User: The target is TsaE, a tRNA threonylcarbamoyladenosine biosynthesis protein from Burkholderiaceae: MPAAPVASVEPLTPLSERVFELPDEAASLAFGERFANALRATRAGLHVHLLGDLGAGKTTLVRATLHALGHTGRVRSPTYTLVEPYRIVPREDDVNELEAPRVYDIYHFDLYRFADPAEWIEAGFREYFDGHALCLVEWPQKAGALIGAPDLSLSLDLAGEGRVLTARAYSARGKDCLDRC

The starting design is a 92-residue minibinder: GEEELLEMLKTITRNQVAYLLAEVKQLIEIYRKKGLSEEEIIEKLLKEVKKEKKIMLQDVHKLSEKGRKEFNKFFKDLMKDFFKKMFKLVRQ

In silico complex, binder last:
Amino acid sequence: MPAAPVASVEPLTPLSERVFELPDEAASLAFGERFANALRATRAGLHVHLLGDLGAGKTTLVRATLHALGHTGRVRSPTYTLVEPYRIVPREDDVNELEAPRVYDIYHFDLYRFADPAEWIEAGFREYFDGHALCLVEWPQKAGALIGAPDLSLSLDLAGEGRVLTARAYSARGKDCLDRC
Amino acid sequence: GEEELLEMLKTITRNQVAYLLAEVKQLIEIYRKKGLSEEEIIEKLLKEVKKEKKIMLQDVHKLSEKGRKEFNKFFKDLMKDFFKKMFKLVRQ
Repeated sequence: MPAAPVASVEPLTPLSERVFELPDEAASLAFGERFANALRATRAGLHVHLLGDLGAGKTTLVRATLHALGHTGRVRSPTYTLVEPYRIVPREDDVNELEAPRVYDIYHFDLYRFADPAEWIEAGFREYFDGHALCLVEWPQKAGALIGAPDLSLSLDLAGEGRVLTARAYSARGKDCLDRC
Repeated sequence: GEEELLEMLKTITRNQVAYLLAEVKQLIEIYRKKGLSEEEIIEKLLKEVKKEKKIMLQDVHKLSEKGRKEFNKFFKDLMKDFFKKMFKLVRQ
């Protein structure tokens, strides 16, 4: 049996909401590229909740985003380890942009199997949400409020053969990122 | 404009305080299971709240003097309600 959900958080009031239709895989990959560009332009850490049922495309979106940011290896959901770190080091092409290049720390969380709230505290997961890293979190509801409020949520729903992505911003950083998508 | 910025900051802050209260509920349950005393729990919660208050106030300087006065009154009332609820939860 799955663990009972922890205390629910009352619905947050978004600062803005945008809806993106993703009729096929190519559209989803293109959104990942746009999202990666928005993240670079924001130049700040971001706490992102990825919402949707199993098979909705959350991990595919993470993979597309990480590849667009410059990661060249495999991307798998860290269902058992709960978090997978990535570090994106600037390339020569990135240095030709207008602003100074930066090293990007990214943490991909998958909390599907997360069951023990005390482990969140003991493992020190809060430290990953430091305002400088990009945190991409699948199944954030499994941690309840311990995960912290998101800057941005991306909800994926099936729509025929494609997806509809509903993005909601909850902070100034999230809104800036969303506006750039 | 100035009124749009003020309303945006109020909305963000309401969200943050609502989330903080839900987090406090969860932390109390965790700390009780670990055997912490009521006093120890209060100390840990106040430390967490202090960190979150700093984040909540980080953009207030972008407001005019009038806007800052209005925000500070709003924030004071919001946090009074929060602390009443927090202490009630700790003492259940």

Where do they meet?

Expert: The binder's first helix lies across a largely nonpolar target surface, including Val9, Leu12, Leu15 and the stretch from Ala143 to Pro150. Its second helix reaches target Arg126. All structures and binding changes here are computed, not measured.

User: Does changing the binder's Lys25 to Glu and Gln26 to Leu help or hurt?

Expert: It hurts predicted binding. Position 25 has no stable target contact either way, but Gln26 hydrogen-bonds to the backbone of target Ala143, Ala145 and Leu146. Leucine offers only nonpolar contact, which probably explains the loss.

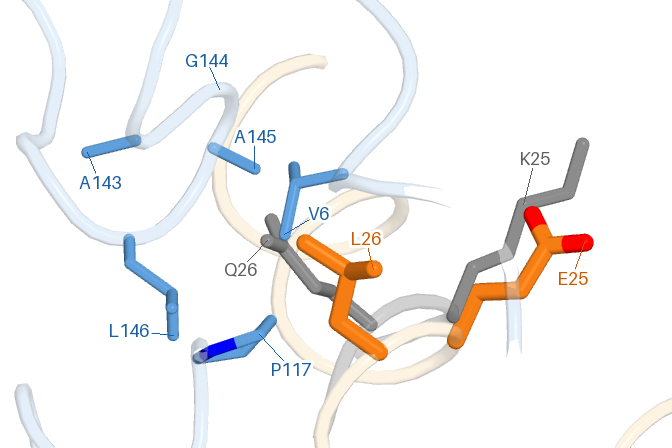
Gln26 to Leu and Lys25 to Glu near target Ala143 to Leu146, with old side chains gray, new ones orange and target residues blue. Each close-up shows one of several predicted models, with close polar atoms joined by dashes; some don't hold up in repeat predictions, and the text doesn't count them.

User: Where does Met8 to Phe with Lys51 to Asp stand against the parent, the best design so far?

Expert: Far behind in predicted binding. In the parent, Met8 rests on target Leu15, and Lys51 sits near the like-charged target Arg126. The variant cannot be placed reliably, so the cause is unclear.

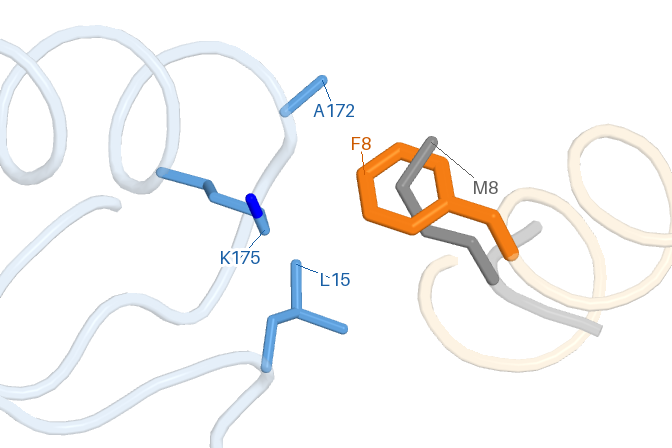
Met8 to Phe beside target Leu15, Ala172 and Lys175.

User: Does the variant with Met8 to Ile and Glu48 to Ser gain or lose affinity?

Expert: It is predicted to lose affinity. Isoleucine still meets target Leu15, while serine gives up the second helix's salt bridge from position 48 to target Arg126. Either the lost charge or isoleucine's branched shape could matter.

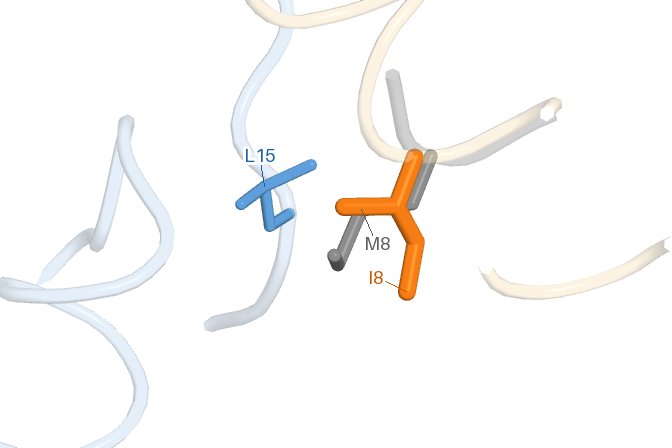
Met8 to Ile beside target Leu15.

User: Does binding survive Met8 to Leu and Lys34 to Tyr intact?

Expert: No, it weakens sharply in the prediction. Tyrosine cannot reproduce Lys34's salt bridge to target Glu122, but without a dependable model of the complex, neither substitution can be singled out.

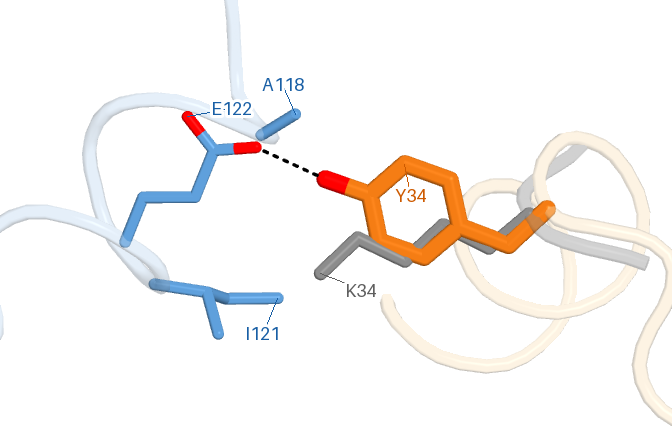
Lys34 to Tyr near target Ala118, Ile121 and Glu122.

User: Is the variant with Met8 to Leu and Gln26 to Lys predicted to bind more strongly?

Expert: No, it is predicted to bind far more weakly. Its position on the target is uncertain. Lysine may be a poor replacement for a neutral amide held against the target backbone, though Leu8 could also contribute.

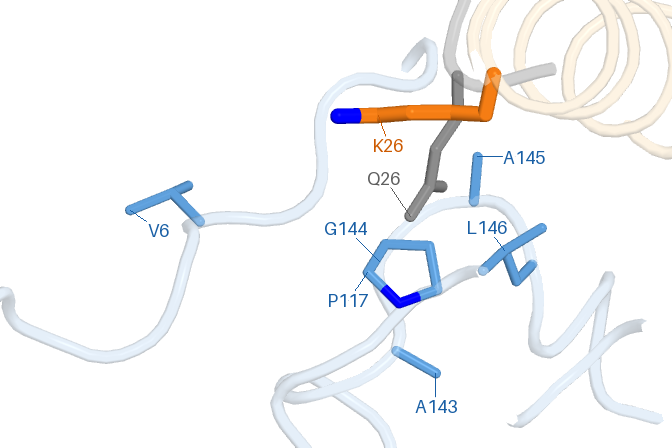
Gln26 to Lys near target Ala143 to Leu146.

User: With Ile12 to Trp and Leu27 to Asp, does it bind less or more avidly?

Expert: Much less avidly, as modelled. The parent's Ile12 lies against target Leu15 and Ser171, and its Leu27 against target Leu146. No clear arrangement emerges for the variant, but extra bulk at one spot and charge at the other plausibly disrupt that packing.

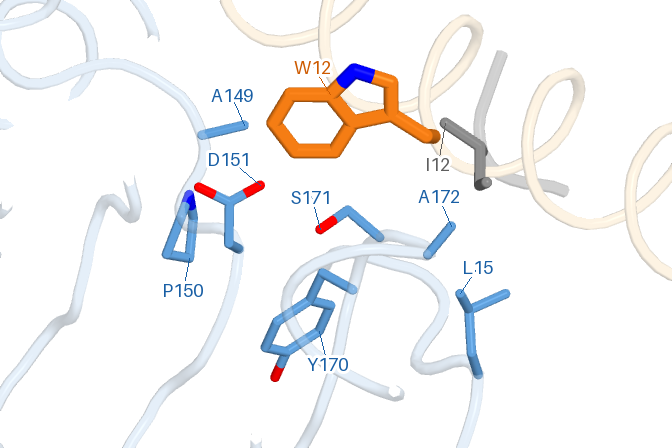
Ile12 to Trp near target Leu15, Pro150 and Ser171.

User: Do Tyr19 to Arg and Lys51 to Ile help or hurt?

Expert: They are predicted to hurt. Arg19 hydrogen-bonds to the backbone of target Gly148 but loses the ring's contacts with target Val9, Ala145 and Pro150. That may outweigh replacing the positive charge beside target Arg126 with nonpolar Ile51.

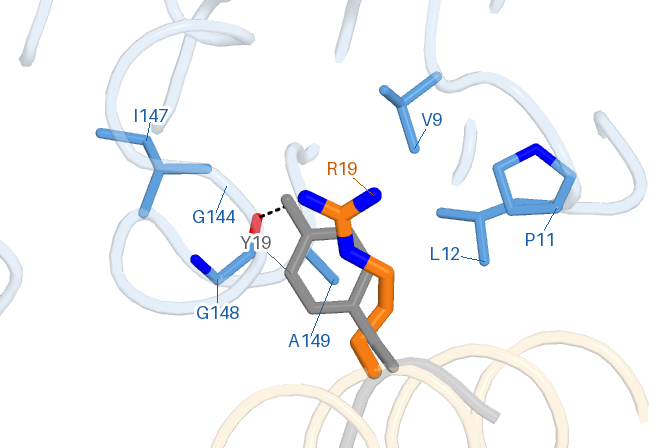
Tyr19 to Arg near target Val9, Leu12 and Gly148.

User: Where does Glu29 to Pro with Lys34 to Phe stand?

Expert: Ahead in predicted binding, so it becomes the parent. Phe34 trades a salt bridge for packing against target Ala118, Ile121 and Glu122, a plausible gain. Position 29 has no lasting target contact before or after, and proline usually strains a helix, so its role is unexplained.

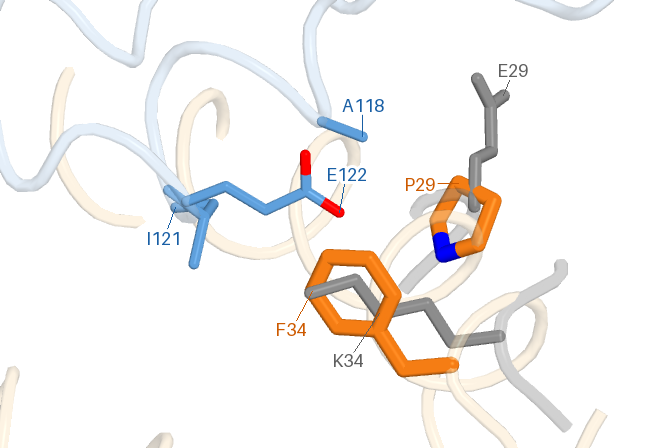
Lys34 to Phe and Glu29 to Pro, with target Ala118, Ile121 and Glu122.

User: Is affinity gained or lost with Tyr19 to Trp and Phe34 back to Lys?

Expert: Predicted affinity rises, and both substitutions join Pro29 in the new parent. Lys34 only grazes the target, so tryptophan is the likelier cause. Its larger ring reaches target His49 and Pro150, and the backbone hydrogen bond shifts from target Gly148 to Ala145.

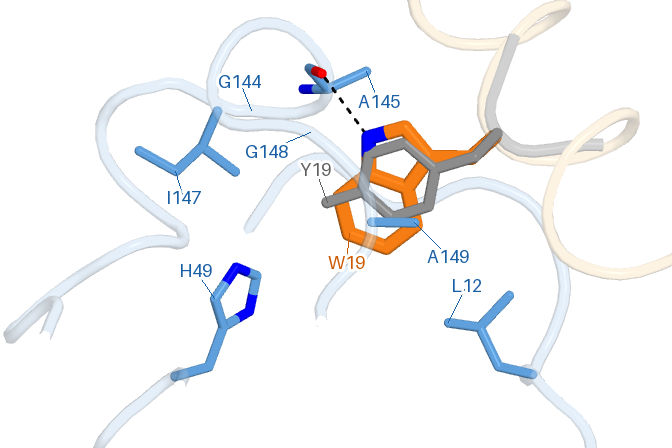
Tyr19 to Trp near target Leu12, His49 and Ala145.

User: Does binding survive Glu23 to Leu and Gln26 to Glu?

Expert: No, computed binding weakens greatly. Leu23 exchanges a salt bridge to target Arg126 for contact with target Ala145 and Leu146. Glu26 loses the hydrogen bond to target Ala143, and its charge may sit poorly near backbone carbonyls.

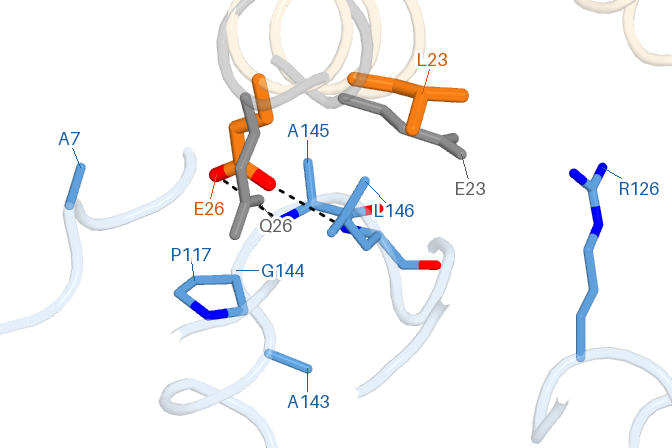
Gln26 to Glu and Glu23 to Leu near target Arg126 and Ala143 to Leu146.

User: Are Glu23 to Pro and Glu48 to Arg expected to strengthen binding?

Expert: No, it is expected to be far weaker. Both glutamates pair with target Arg126 in the parent. The variant has no trustworthy placement, but it removes both partners, adds a potentially repelling charge and may distort the first helix.

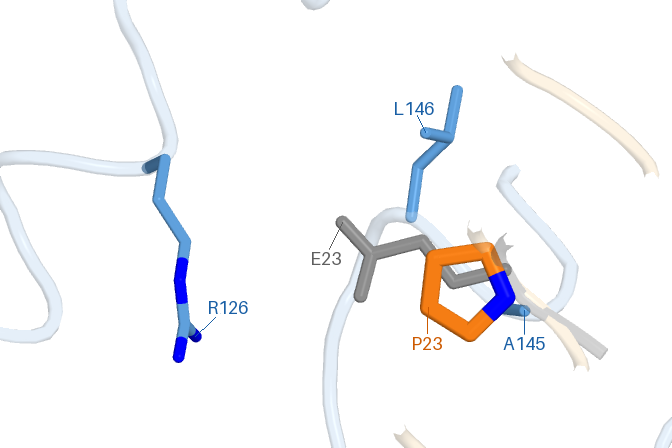
Glu23 to Pro near target Arg126, Ala145 and Leu146.

User: Does the variant with Met8 to Ile and Trp19 to Tyr bind less or more avidly?

Expert: Far less avidly, by prediction. Ile8 keeps the contact with target Leu15, while Tyr19 gives up target His49 and Pro150. This supports tryptophan at 19, although Ile8 also appears in an earlier losing variant.

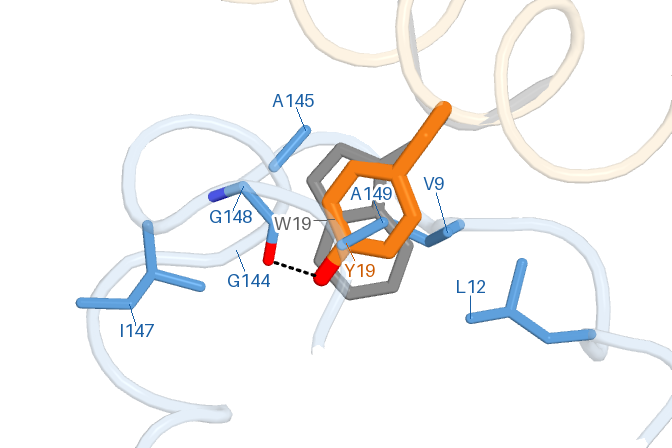
Trp19 to Tyr near target Val9, Leu12 and Gly148.

User: Do Met8 to Gln and Leu27 to Lys help or hurt?

Expert: Neither: predicted binding is about the same, and the parent stays. Gln8 still touches target Leu15, and Lys27 keeps target Leu146 while losing Ile121, so their carbon chains may supply enough packing. Binder Glu48 also loses its salt bridge, with no evident net cost.

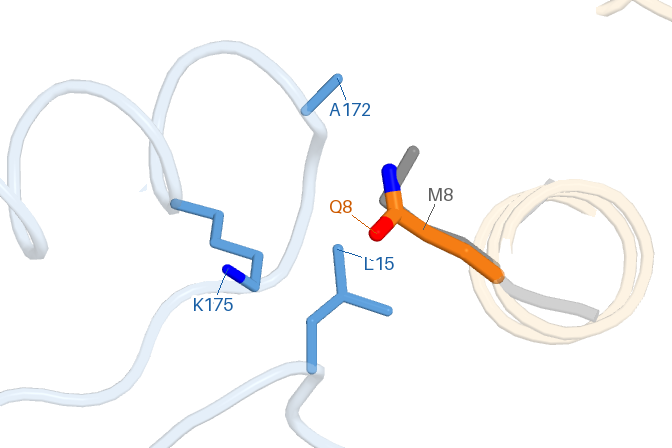
Met8 to Gln beside target Leu15, Ala172 and Lys175.

User: Where does Ala18 to Met with Trp19 to Thr stand?

Expert: Far behind the parent in modelled binding. Of tryptophan's contacts, the small threonine keeps only target Gly148 and Ala149. Met18 reaches target Glu10, apparently too little to compensate.

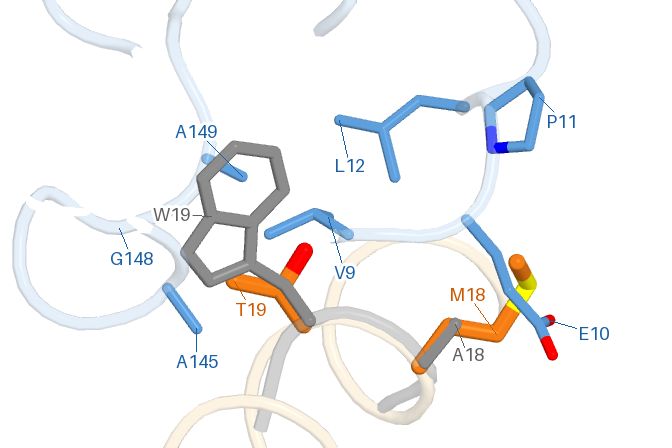
Trp19 to Thr and Ala18 to Met near target Glu10, Leu12 and Gly148.

User: Does the variant with Ala22 to Tyr and Lys51 to Ile gain or lose affinity?

Expert: Neither; predicted affinity is roughly unchanged, and the parent is kept. Position 22 swaps target Val9 for Pro11, Gly144 and Ala145, while binder Trp19 loses target His49, so gains and losses may cancel. Ile51 drops a marginal contact with target Arg126.

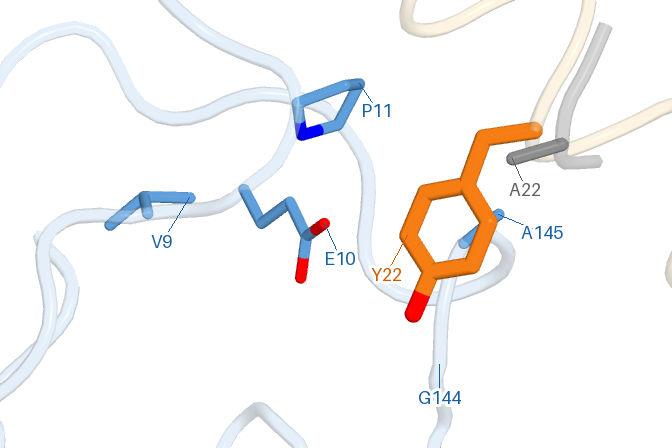
Ala22 to Tyr near target Val9, Pro11 and Ala145.

User: Does binding stay intact with Met8 to Lys and Glu23 to Asp?

Expert: No, it is predicted to weaken severely. Lysine puts a charge where methionine meets target Leu15, and the shorter aspartate may struggle to reach target Arg126. Both ideas are tentative because the variant's placement is unresolved.

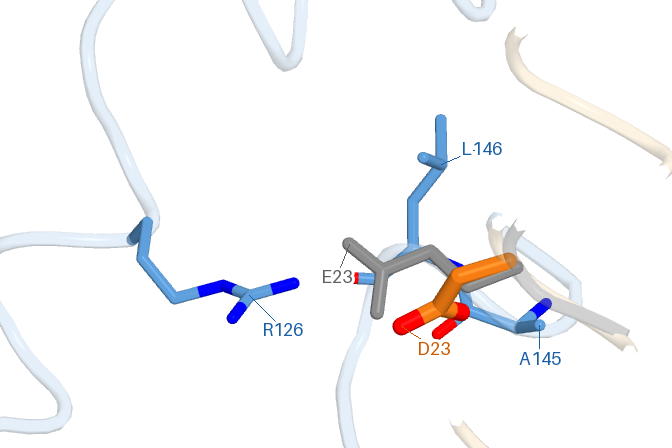
Glu23 to Asp, overlaid on the parent's pose, near target Arg126, Ala145 and Leu146.

User: Is binding predicted to be stronger with Gln26 to Arg and Glu52 to His?

Expert: No, the prediction is much weaker binding. Arg26 lies against target Pro117 and Leu146 without glutamine's backbone hydrogen bonds, the likely cause. Position 52 only brushes target Arg126 in either form.

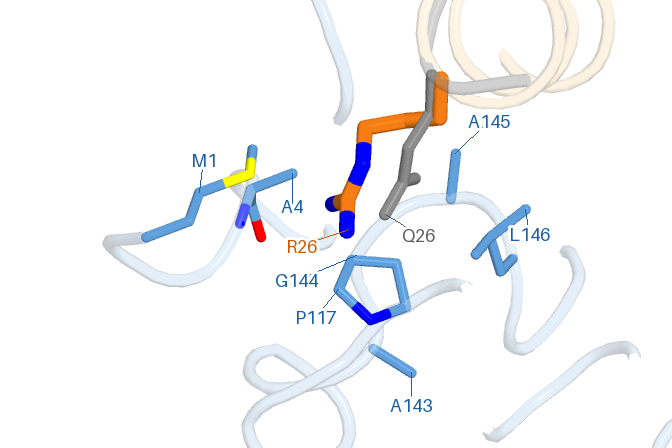
Gln26 to Arg near target Pro117 and Ala143 to Leu146.

User: With Glu48 to Asn and Lys53 to Met, does it bind less or more avidly?

Expert: More avidly, as computed, and both substitutions are kept. Asn48 replaces the salt bridge to target Arg126 with a faint contact, and position 53 has no consistent target contact either way. The contacts do not explain this gain.

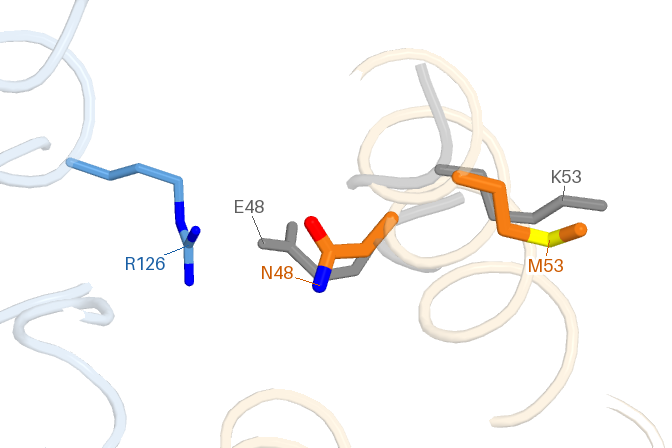
Glu48 to Asn and Lys53 to Met, with target Arg126.

User: Which design is best overall?

Expert: That last variant, predicted to bind far better than the start, carries Tyr19 to Trp, Glu29 to Pro, Glu48 to Asn and Lys53 to Met: GEEELLEMLKTITRNQVAWLLAEVKQLIPIYRKKGLSEEEIIEKLLKNVKKEMKIMLQDVHKLSEKGRKEFNKFFKDLMKDFFKKMFKLVRQ

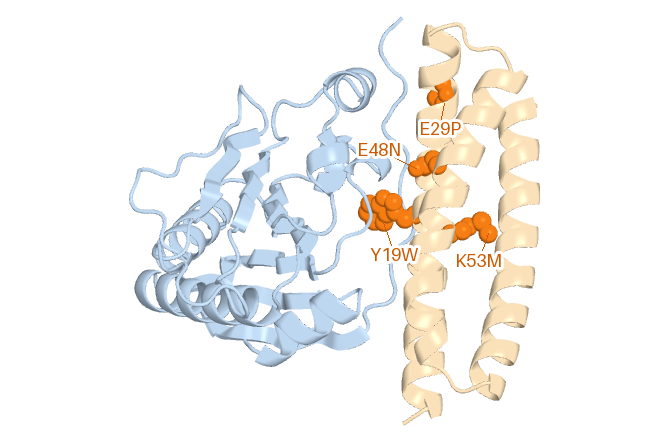
The final complex, with the target pale blue, the binder pale orange and side chains that differ from the start as orange spheres.

User: What does this target want from a binder?

Expert: The predictions favor a helix that combines nonpolar packing with hydrogen bonds to the target backbone. Substitutions come in pairs here, so each position's preference is an inference. The clearest are tryptophan at 19, spanning target Leu12, His49 and Pro150, and glutamine at 26, bonding to the backbone around target Ala145. Glutamate at 23 appears to be the preferred partner for target Arg126, whereas the acid at 48 is dispensable.

Binder Met8, Thr11 and Ile12 cover target Leu15, binder Asn15 bonds to the backbone of target Thr13, and binder Leu27 and Ile30 meet target Ile121. Gln8 and Lys27 are tolerated together, so these two positions need not be strictly hydrophobic.

The predictions argue against a smaller or nonaromatic residue at 19, a charged or purely nonpolar one at 26, replacing Glu23, and combining bulk at 12 with an acid at 27.